# Shaping an antibody interface against the growth inhibitor PemK

The target is the growth inhibitor PemK from Sphingomonadaceae, a member of a family of bacterial toxins normally restrained by partner antitoxins.

Target sequence: MADTHFPAVGEIINYVFLFHHEAQHRDEGVKERPCVVVAVDAAKRQVIVAPLTTKGERYPNTLPVPSVVAKGASLSGATAVVLDDLNIFTWLGYDVRPLHDTDSVYIGRFPPGFTASIMQKLLAGRPTNRD

The binder is an antibody Fv, with starting heavy and light sequences: VH: QITLKESGPTLVKPTQTLTLTCTFSGFSLSMSGVLVSWIRQPPGKALEWLASIDSDDDKDNNPSLKSRLTVTKDTSKNQVVLTMTNMDPVDTATYYCARSGPNPDAFGVFAIWGQGTLVTVSS VL: DIQMTQSPSSLSTSVGDRVTITCRASQDIYGALAWYQQKPGKAPKLLIYAADRLQSGVASRFSGSGSGTDFTFTISSLQPEDVATYFCQQNFDFPLTFGQGTKLEIK

Modelled complex:
């Protein structure tokens, strides 16, 4: 039975993210990746996520995840948050995917102070709609 | 009830290798989000983190101690073992094992400590 | 490595007084800060985590605040049993590091 409860801000889900540059050419993302929930609207069941990457040097605007924070969230110590690209969707959504070795869609959670800093540093304008 | 207890020698000669065992009960190191760490405190001085091991056998060592530290686990015995080579009188300290997790908002913060064991390094 | 600088190094005050201890991190640690109490011959006891969250079973006279690099630990009304050394710890980046401590005494 998959754990698919409605997420809280700071939780990290396994999600097929579509970057805005990809959205010019395709309707679907390339692969599953960890994505952090940065905003929710529980009444509308809407979720906004930012993608995580281990290739932070390939993106112009990232926030590196410190080693203790990453380990506590079950992520690589080389993880960064991409700050200038967001997806919005209605929960649960087609792109939310269970992990291979569990029935959960949840990877982990960032602590509240780091989560707040992500939200303050976001640079993205309008999120890409995945509905 | 969660408990941790340090065991090993209390007196070590310079250059010898120290082996300390942390025996715990009330949890499994295979439980996600749990971190067991070794932390020492020289008499009258600050705490110093030494090494950690988690449920995925992922280890972190204090870089100031170079390769002197080895941490291993035996999940079947509920034990974590610290090995520290080339002991010196400056390594005289109380050695603690401590547990962090599984609360992700407090990962790397230690709510549960052993009583500590004083290790004296002297000729 | 993130250095944690505590002040004052020692403090003597009266029962019932408000006690304030500060901790400064050498970089932004985004609230990843804990406060411990340690009495002689005992293991540390966790009081506060995530800068301002009270650990279960800890008296409500203890509190924490702060963000960025500057953090404050407060005892609202000092009790005789609060005589101890208090220290902060960052849990943001390895290596984990601790403040040098503040020895609290009653005058």

The site centres on two helical stretches of the target and their flanking residues, P66 to G72 and R109 to S117. Numbering runs sequentially along each chain and follows no antibody scheme. Binder residues are marked heavy or light, and unmarked residues belong to the target. Every structure and outcome here is a prediction model's estimate, presumably a sensible one, and none has been measured. Each design is made from the best design so far and compared with it.

## The surroundings of K71 and the neighbouring surface

The first design is heavy D54A/F107E. At the start, heavy D54 forms a salt bridge with K71, as do heavy D58 and D60, while heavy F107 rests against V68, K71 and G72. The design ranks far lower than the start. The model cannot place it reliably on the target, so its contacts are unknown. Removing a charge partner while putting a carboxylate against a largely nonpolar surface is plausibly costly, but the two effects cannot be separated.

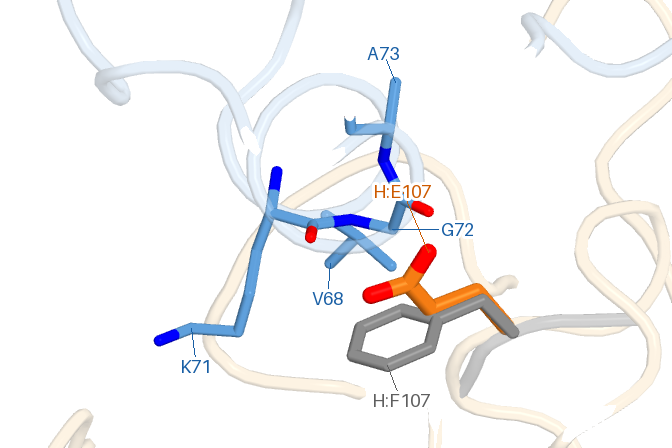
Heavy F107E, overlaid on the earlier design's pose, with the old side chain in gray, the new one in orange and target V68, K71, G72 and A73 in blue. Dashes in these pictures mark polar contacts in a single prediction; the text follows the consensus of the predictions, so the two can differ.

Heavy D105M with light F94I replaces an aspartate that pairs with R109 and touches P112, and a phenylalanine that covers S67, V68 and K71. This design is predicted to bind more weakly. Heavy M105 only grazes P112, and light I94 scarcely reaches S67 and V68. Light Y30 gains G113, but the heavy D54 salt bridge and the backbone hydrogen bond from light F92 to V68 disappear, suggesting a generally looser fit.

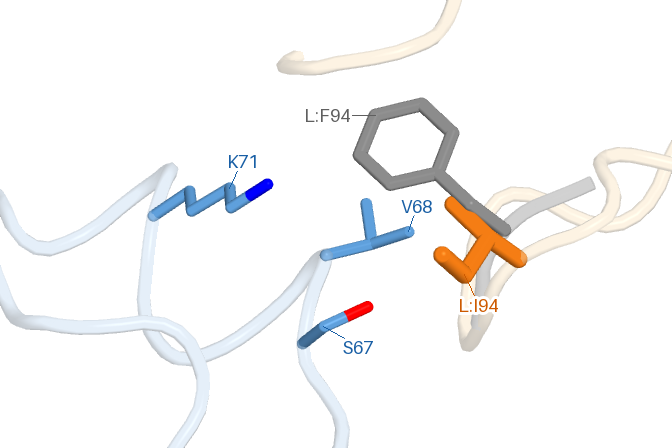
Light F94I beside target S67, V68 and K71.

Heavy L35F is combined with light F92Y. The leucine just brushes K71, while the phenylalanine lies against P66 and V69 and bonds to V68, backbone to backbone. The ranking is essentially unchanged, and the starting design is retained. Heavy F35 finds no lasting contact, and light Y92 keeps the packing without the backbone bond, so the added hydroxyl appears to offer little.

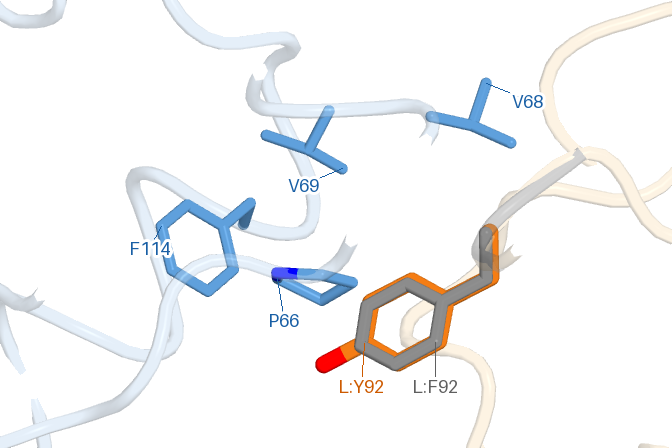
Light F92Y with target P66, V68, V69 and F114.

In heavy D58Q with light R53F, the outgoing residues form a salt bridge with K71 and lean on P112, respectively. Predicted binding stays about level, and neither substitution is kept. Heavy Q58 makes a backbone hydrogen bond with K71, while light F53 has no stable contact. Both original contacts therefore seem dispensable.

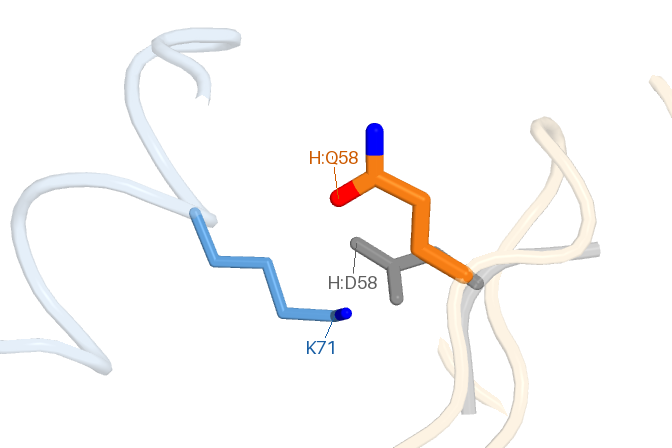
Heavy D58Q next to target K71.

Heavy P104W/F107Y alters CDR-H3, where the proline lightly touches G72, R109 and P111 and the phenylalanine covers V68, K71 and G72. By the model, this design is less likely to bind. Heavy Y107 preserves the ring's contacts, heavy W104 spreads over R109 to P112, and heavy D58 settles against K71. However, heavy D54 and D105 lose their salt bridges, and the latter also leaves P112. The extra bulk may displace interactions worth more than those it adds.

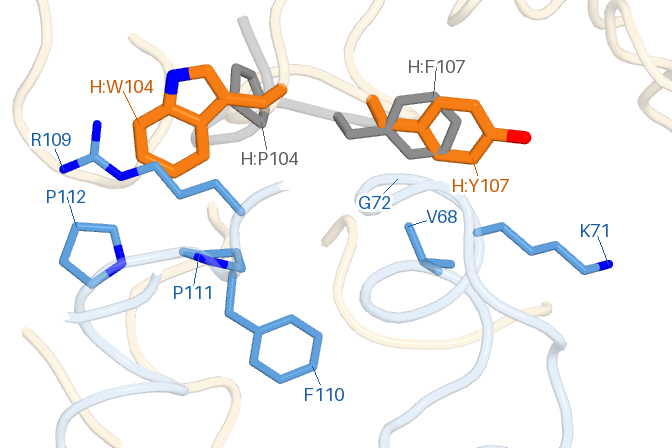
Heavy P104W/F107Y with target V68, K71, G72 and R109 to P112.

## CDR-L3 at S67 and the rim of the site

Light D93N changes a residue that sits against P66 and hydrogen bonds to both the backbone and side chain of S67. The substitution is predicted to boost binding and is carried forward in the best design so far. Light N93 makes the same contacts, and light F92 loses its contact with V69, so the contacts do not explain the gain. A neutral amide may simply be cheaper to shield from water than a carboxylate.

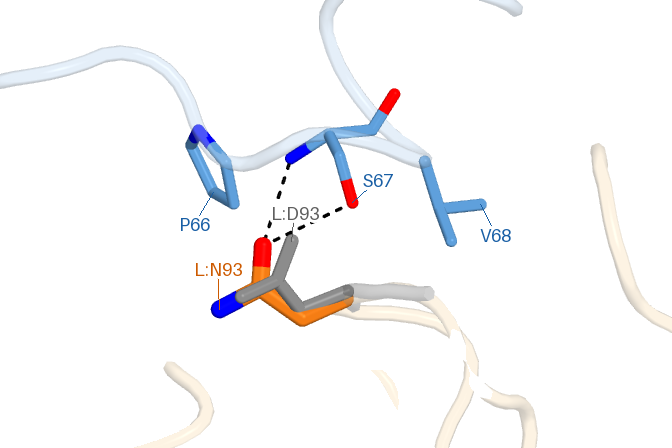
Light D93N beside target P66, S67 and V68.

Light F92Y/N93D restores that aspartate beside P66 and S67 and changes the adjacent phenylalanine, which touches P66 and bonds to the V68 backbone. The pair ranks lower. Both positions keep their contacts, and light Y92 adds V69. Since the tyrosine is tolerated in the earlier pairing, the returning charge is the likelier cause.

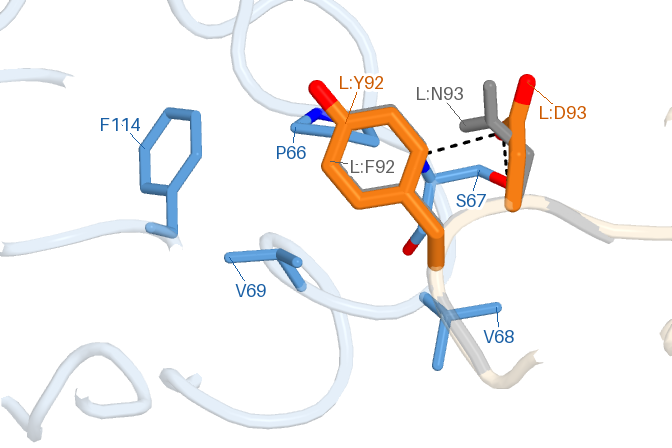
Light F92Y/N93D with target P66 to V69 and F114.

Light R53D reverses the charge of the CDR-L2 residue lying against P112. Weaker binding is predicted. The aspartate makes no persistent contact, but neither does the phenylalanine tolerated here earlier, which points to the negative charge more than to the lost packing.

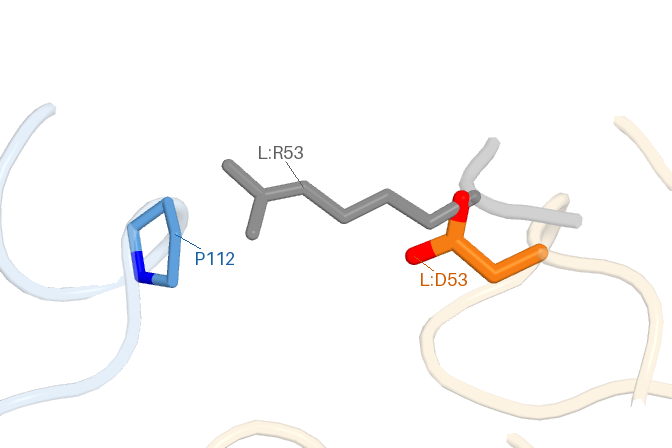
Light R53D near target P112.

Heavy G33R puts a long side chain at a CDR-H1 position with no regular target contact. The design is about as likely to bind as before, by the model, and the glycine stays. Heavy R33 hydrogen bonds to S74 and to the backbones of G72 and I107. These bonds may only repay the cost of ordering and desolvating a flexible arginine.

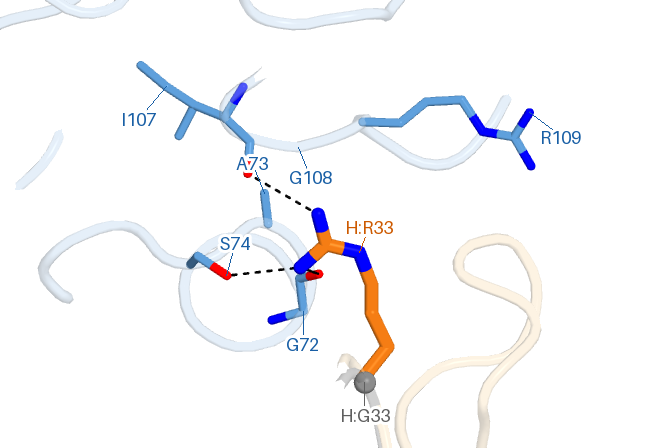
Heavy G33R with target G72 to S74 and I107 to R109.

## The V68 helix and the P111–P112 patch

Heavy D54W with light F94H changes two neighbours of K71: the aspartate lies against it in a salt bridge, and the phenylalanine spans it together with S67 and V68. The combination is predicted to diminish binding. Heavy W54 still touches K71 but cannot pair with its charge, and light H94 gains a hydrogen bond to S67 while losing K71. Although light Y30 and F92 add packing, the latter's bond to V68 and the contact of heavy D105 with P112 are lost. Poorer accommodation of the lysine is a plausible explanation.

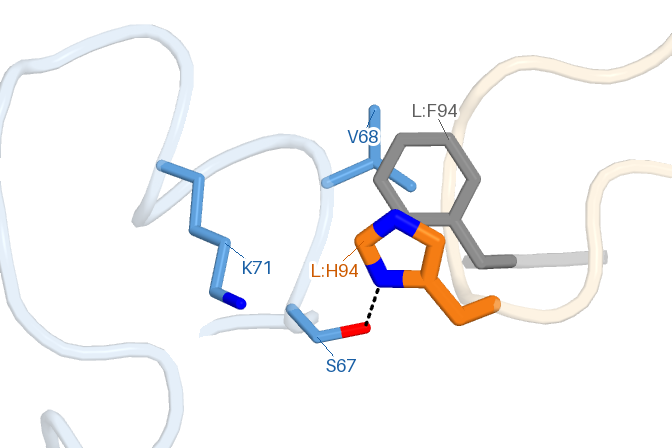
Light F94H against target S67, V68 and K71.

Heavy D105Y with light F92L replaces the aspartate at R109 and P112 and the ring that rests on P66. This design is predicted to bind more tightly and becomes the best design so far. Heavy Y105 hydrogen bonds to R109 and lies across R109, P111 and P112. Light L92 retains P66 and the backbone bond to V68, while light Y30 gains contact with F114. An aromatic ring suits proline and arginine surfaces, and may supply packing that methionine does not, though either substitution could be responsible.

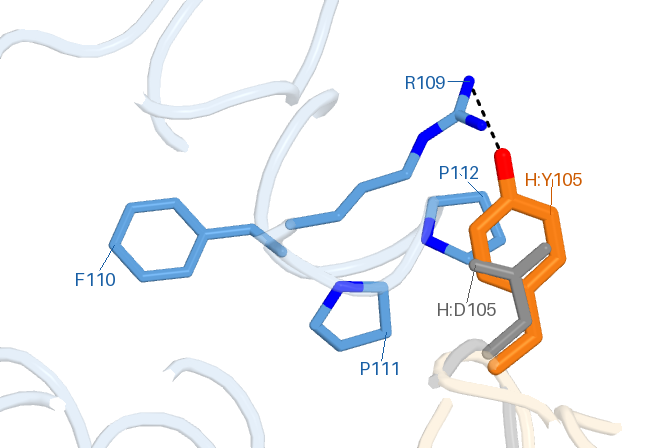
Heavy D105Y with target R109, F110, P111 and P112.

Light R53L/F94S exchanges an arginine that now only skims P112 and the ring covering S67, V68 and K71. The model considers the result less likely to bind. Light L53 has no settled contact, and light S94 keeps only its backbone hydrogen bond to S67. The missing ring packing is probably the larger cost.

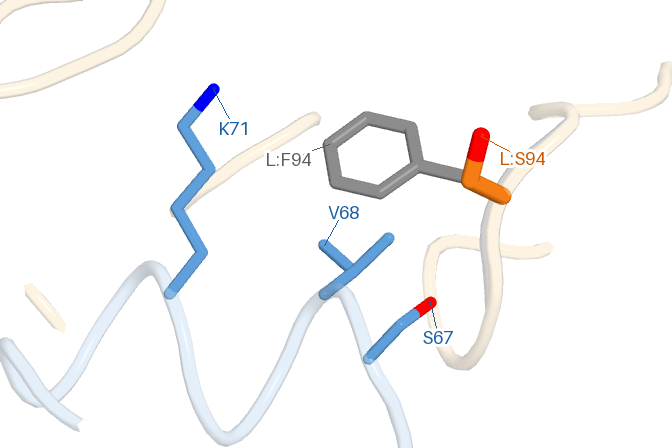
Light F94S near target S67, V68 and K71.

Heavy L35W/D60A replaces a marginal neighbour of K71 and one of its salt-bridge partners. It ranks below the best design so far. Heavy W35 now presses against K71, but heavy A60 contributes no steady contact, and heavy D54 loses its packing on the lysine. Bulk seems a poor replacement for charge pairing here.

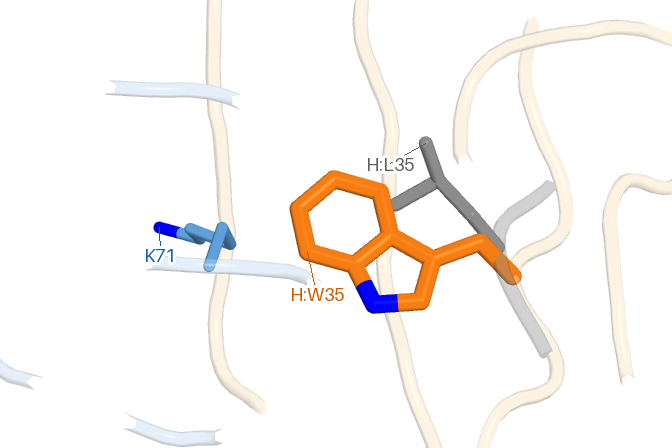
Heavy L35W beside target K71.

Light F94T alone removes the ring from S67, V68 and K71. It is predicted to diminish binding. Threonine holds the backbone bond to S67 but none of the packing, and the heavy D60 salt bridge also goes. This isolated change suggests that the phenylalanine both covers the helix and helps position K71 for the heavy chain.

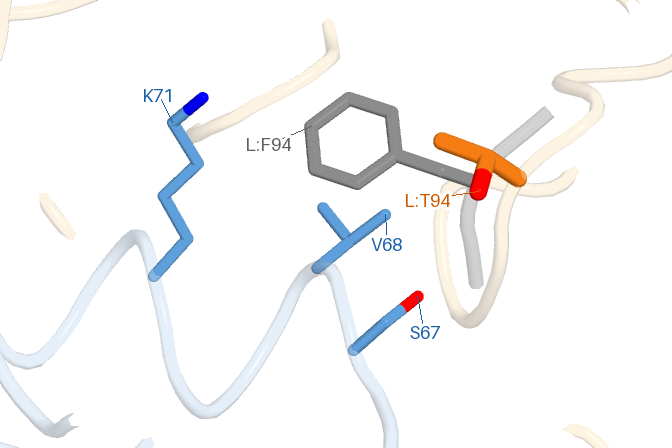
Light F94T with target S67, V68 and K71.

## The light chain around P66 and V69

Light A32Q/L92A lengthens a CDR-L1 residue with no consistent target contact and shortens the leucine that touches P66 and bonds to the V68 backbone. The design ranks higher, and both substitutions are carried forward. Light Q32 reaches V69 and P111, while light A92 forms backbone-to-backbone hydrogen bonds with S67, V68 and V69. Light Y30 gains P66 and a backbone bond to F114, and light L96 meets V68. The smaller residue may let CDR-L3 approach the start of the helix while glutamine fills adjacent space, but neither change is tested alone.

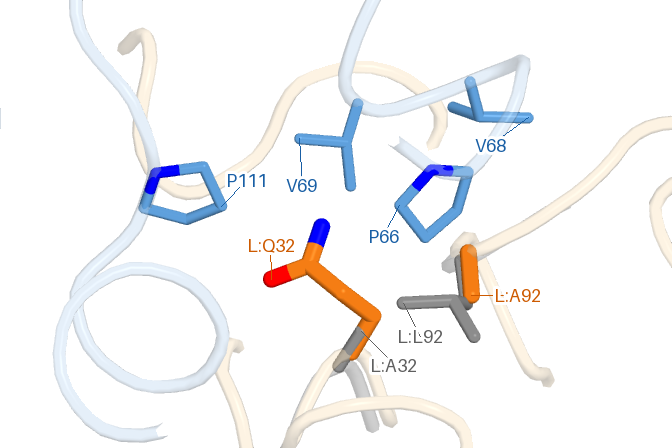
Light A32Q/L92A with target P66, V68, V69 and P111.

Light R53F/N93F replaces the arginine at the edge of P112 and the asparagine that touches P66 and hydrogen bonds to S67. Predicted binding hardly moves, and the pair is not adopted. The new rings lie against P112 and P66, respectively, so nonpolar contact may offset the lost hydrogen bonds.

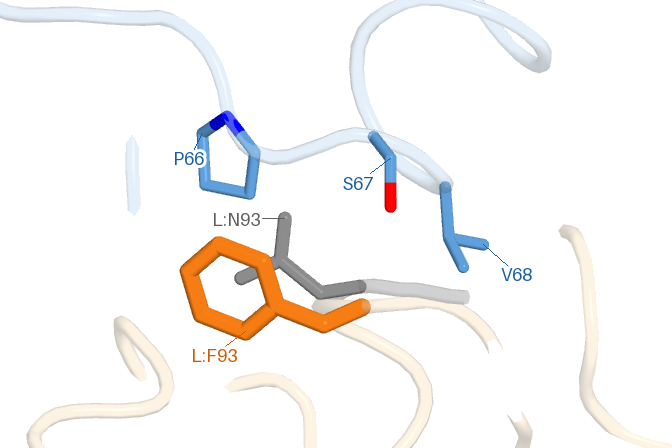
Light N93F beside target P66, S67 and V68.

Heavy D58Q with light N93L changes a salt-bridge partner of K71 and the same asparagine at P66 and S67. The design ranks about level with the best design so far, which is retained. Heavy Q58 only brushes K71, and light L93 rests on P66 and S67 without hydrogen bonding. Both positions again appear tolerant of neutral replacements.

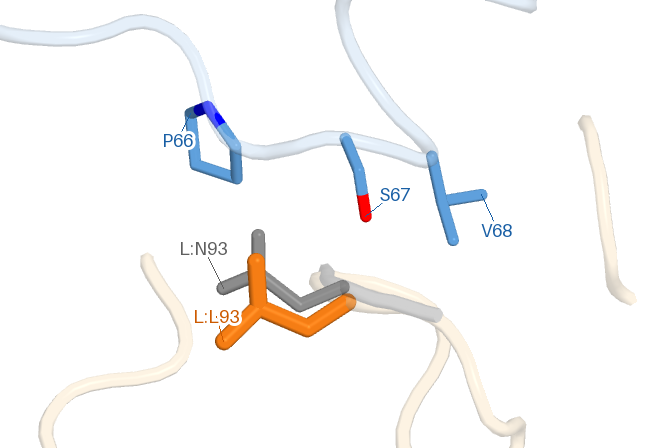
Light N93L with target P66, S67 and V68.

## The interface as a whole

The best design overall carries heavy D105Y and light A32Q/F92A/D93N. It ranks far higher than the start, and its interface is predicted with confidence.

Final sequences: VH: QITLKESGPTLVKPTQTLTLTCTFSGFSLSMSGVLVSWIRQPPGKALEWLASIDSDDDKDNNPSLKSRLTVTKDTSKNQVVLTMTNMDPVDTATYYCARSGPNPYAFGVFAIWGQGTLVTVSS VL: DIQMTQSPSSLSTSVGDRVTITCRASQDIYGQLAWYQQKPGKAPKLLIYAADRLQSGVASRFSGSGSGTDFTFTISSLQPEDVATYFCQQNANFPLTFGQGTKLEIK

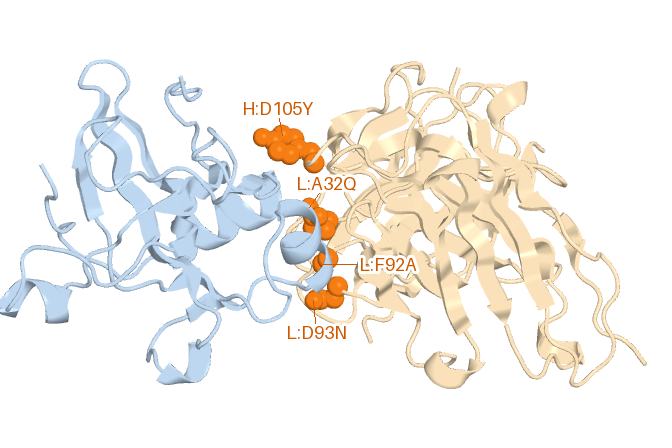
The final complex, with the target in pale blue, the binder in pale orange and side chains that differ from the start as orange spheres.

The predictions favor a binder that meets K71 with acidic side chains at heavy 54 and 60, and covers the surface around V68 with phenylalanines at light 94 and heavy 107. Of these, only light 94 is supported by an isolated substitution, and the acid at heavy 58 appears optional. On the evidence of paired changes, they also favor tyrosine at heavy 105 over R109, P111 and P112, and a small residue at light 92, bonding through its backbone, together with glutamine at light 32. Light 93 does best uncharged, whether polar or hydrophobic.

The predictions argue against aspartate at light 53 or 93, smaller or more polar replacements for light F94, and added bulk that costs the salt bridges to K71. Extra contacts at the rim, such as those from heavy R33, do not by themselves improve predicted binding.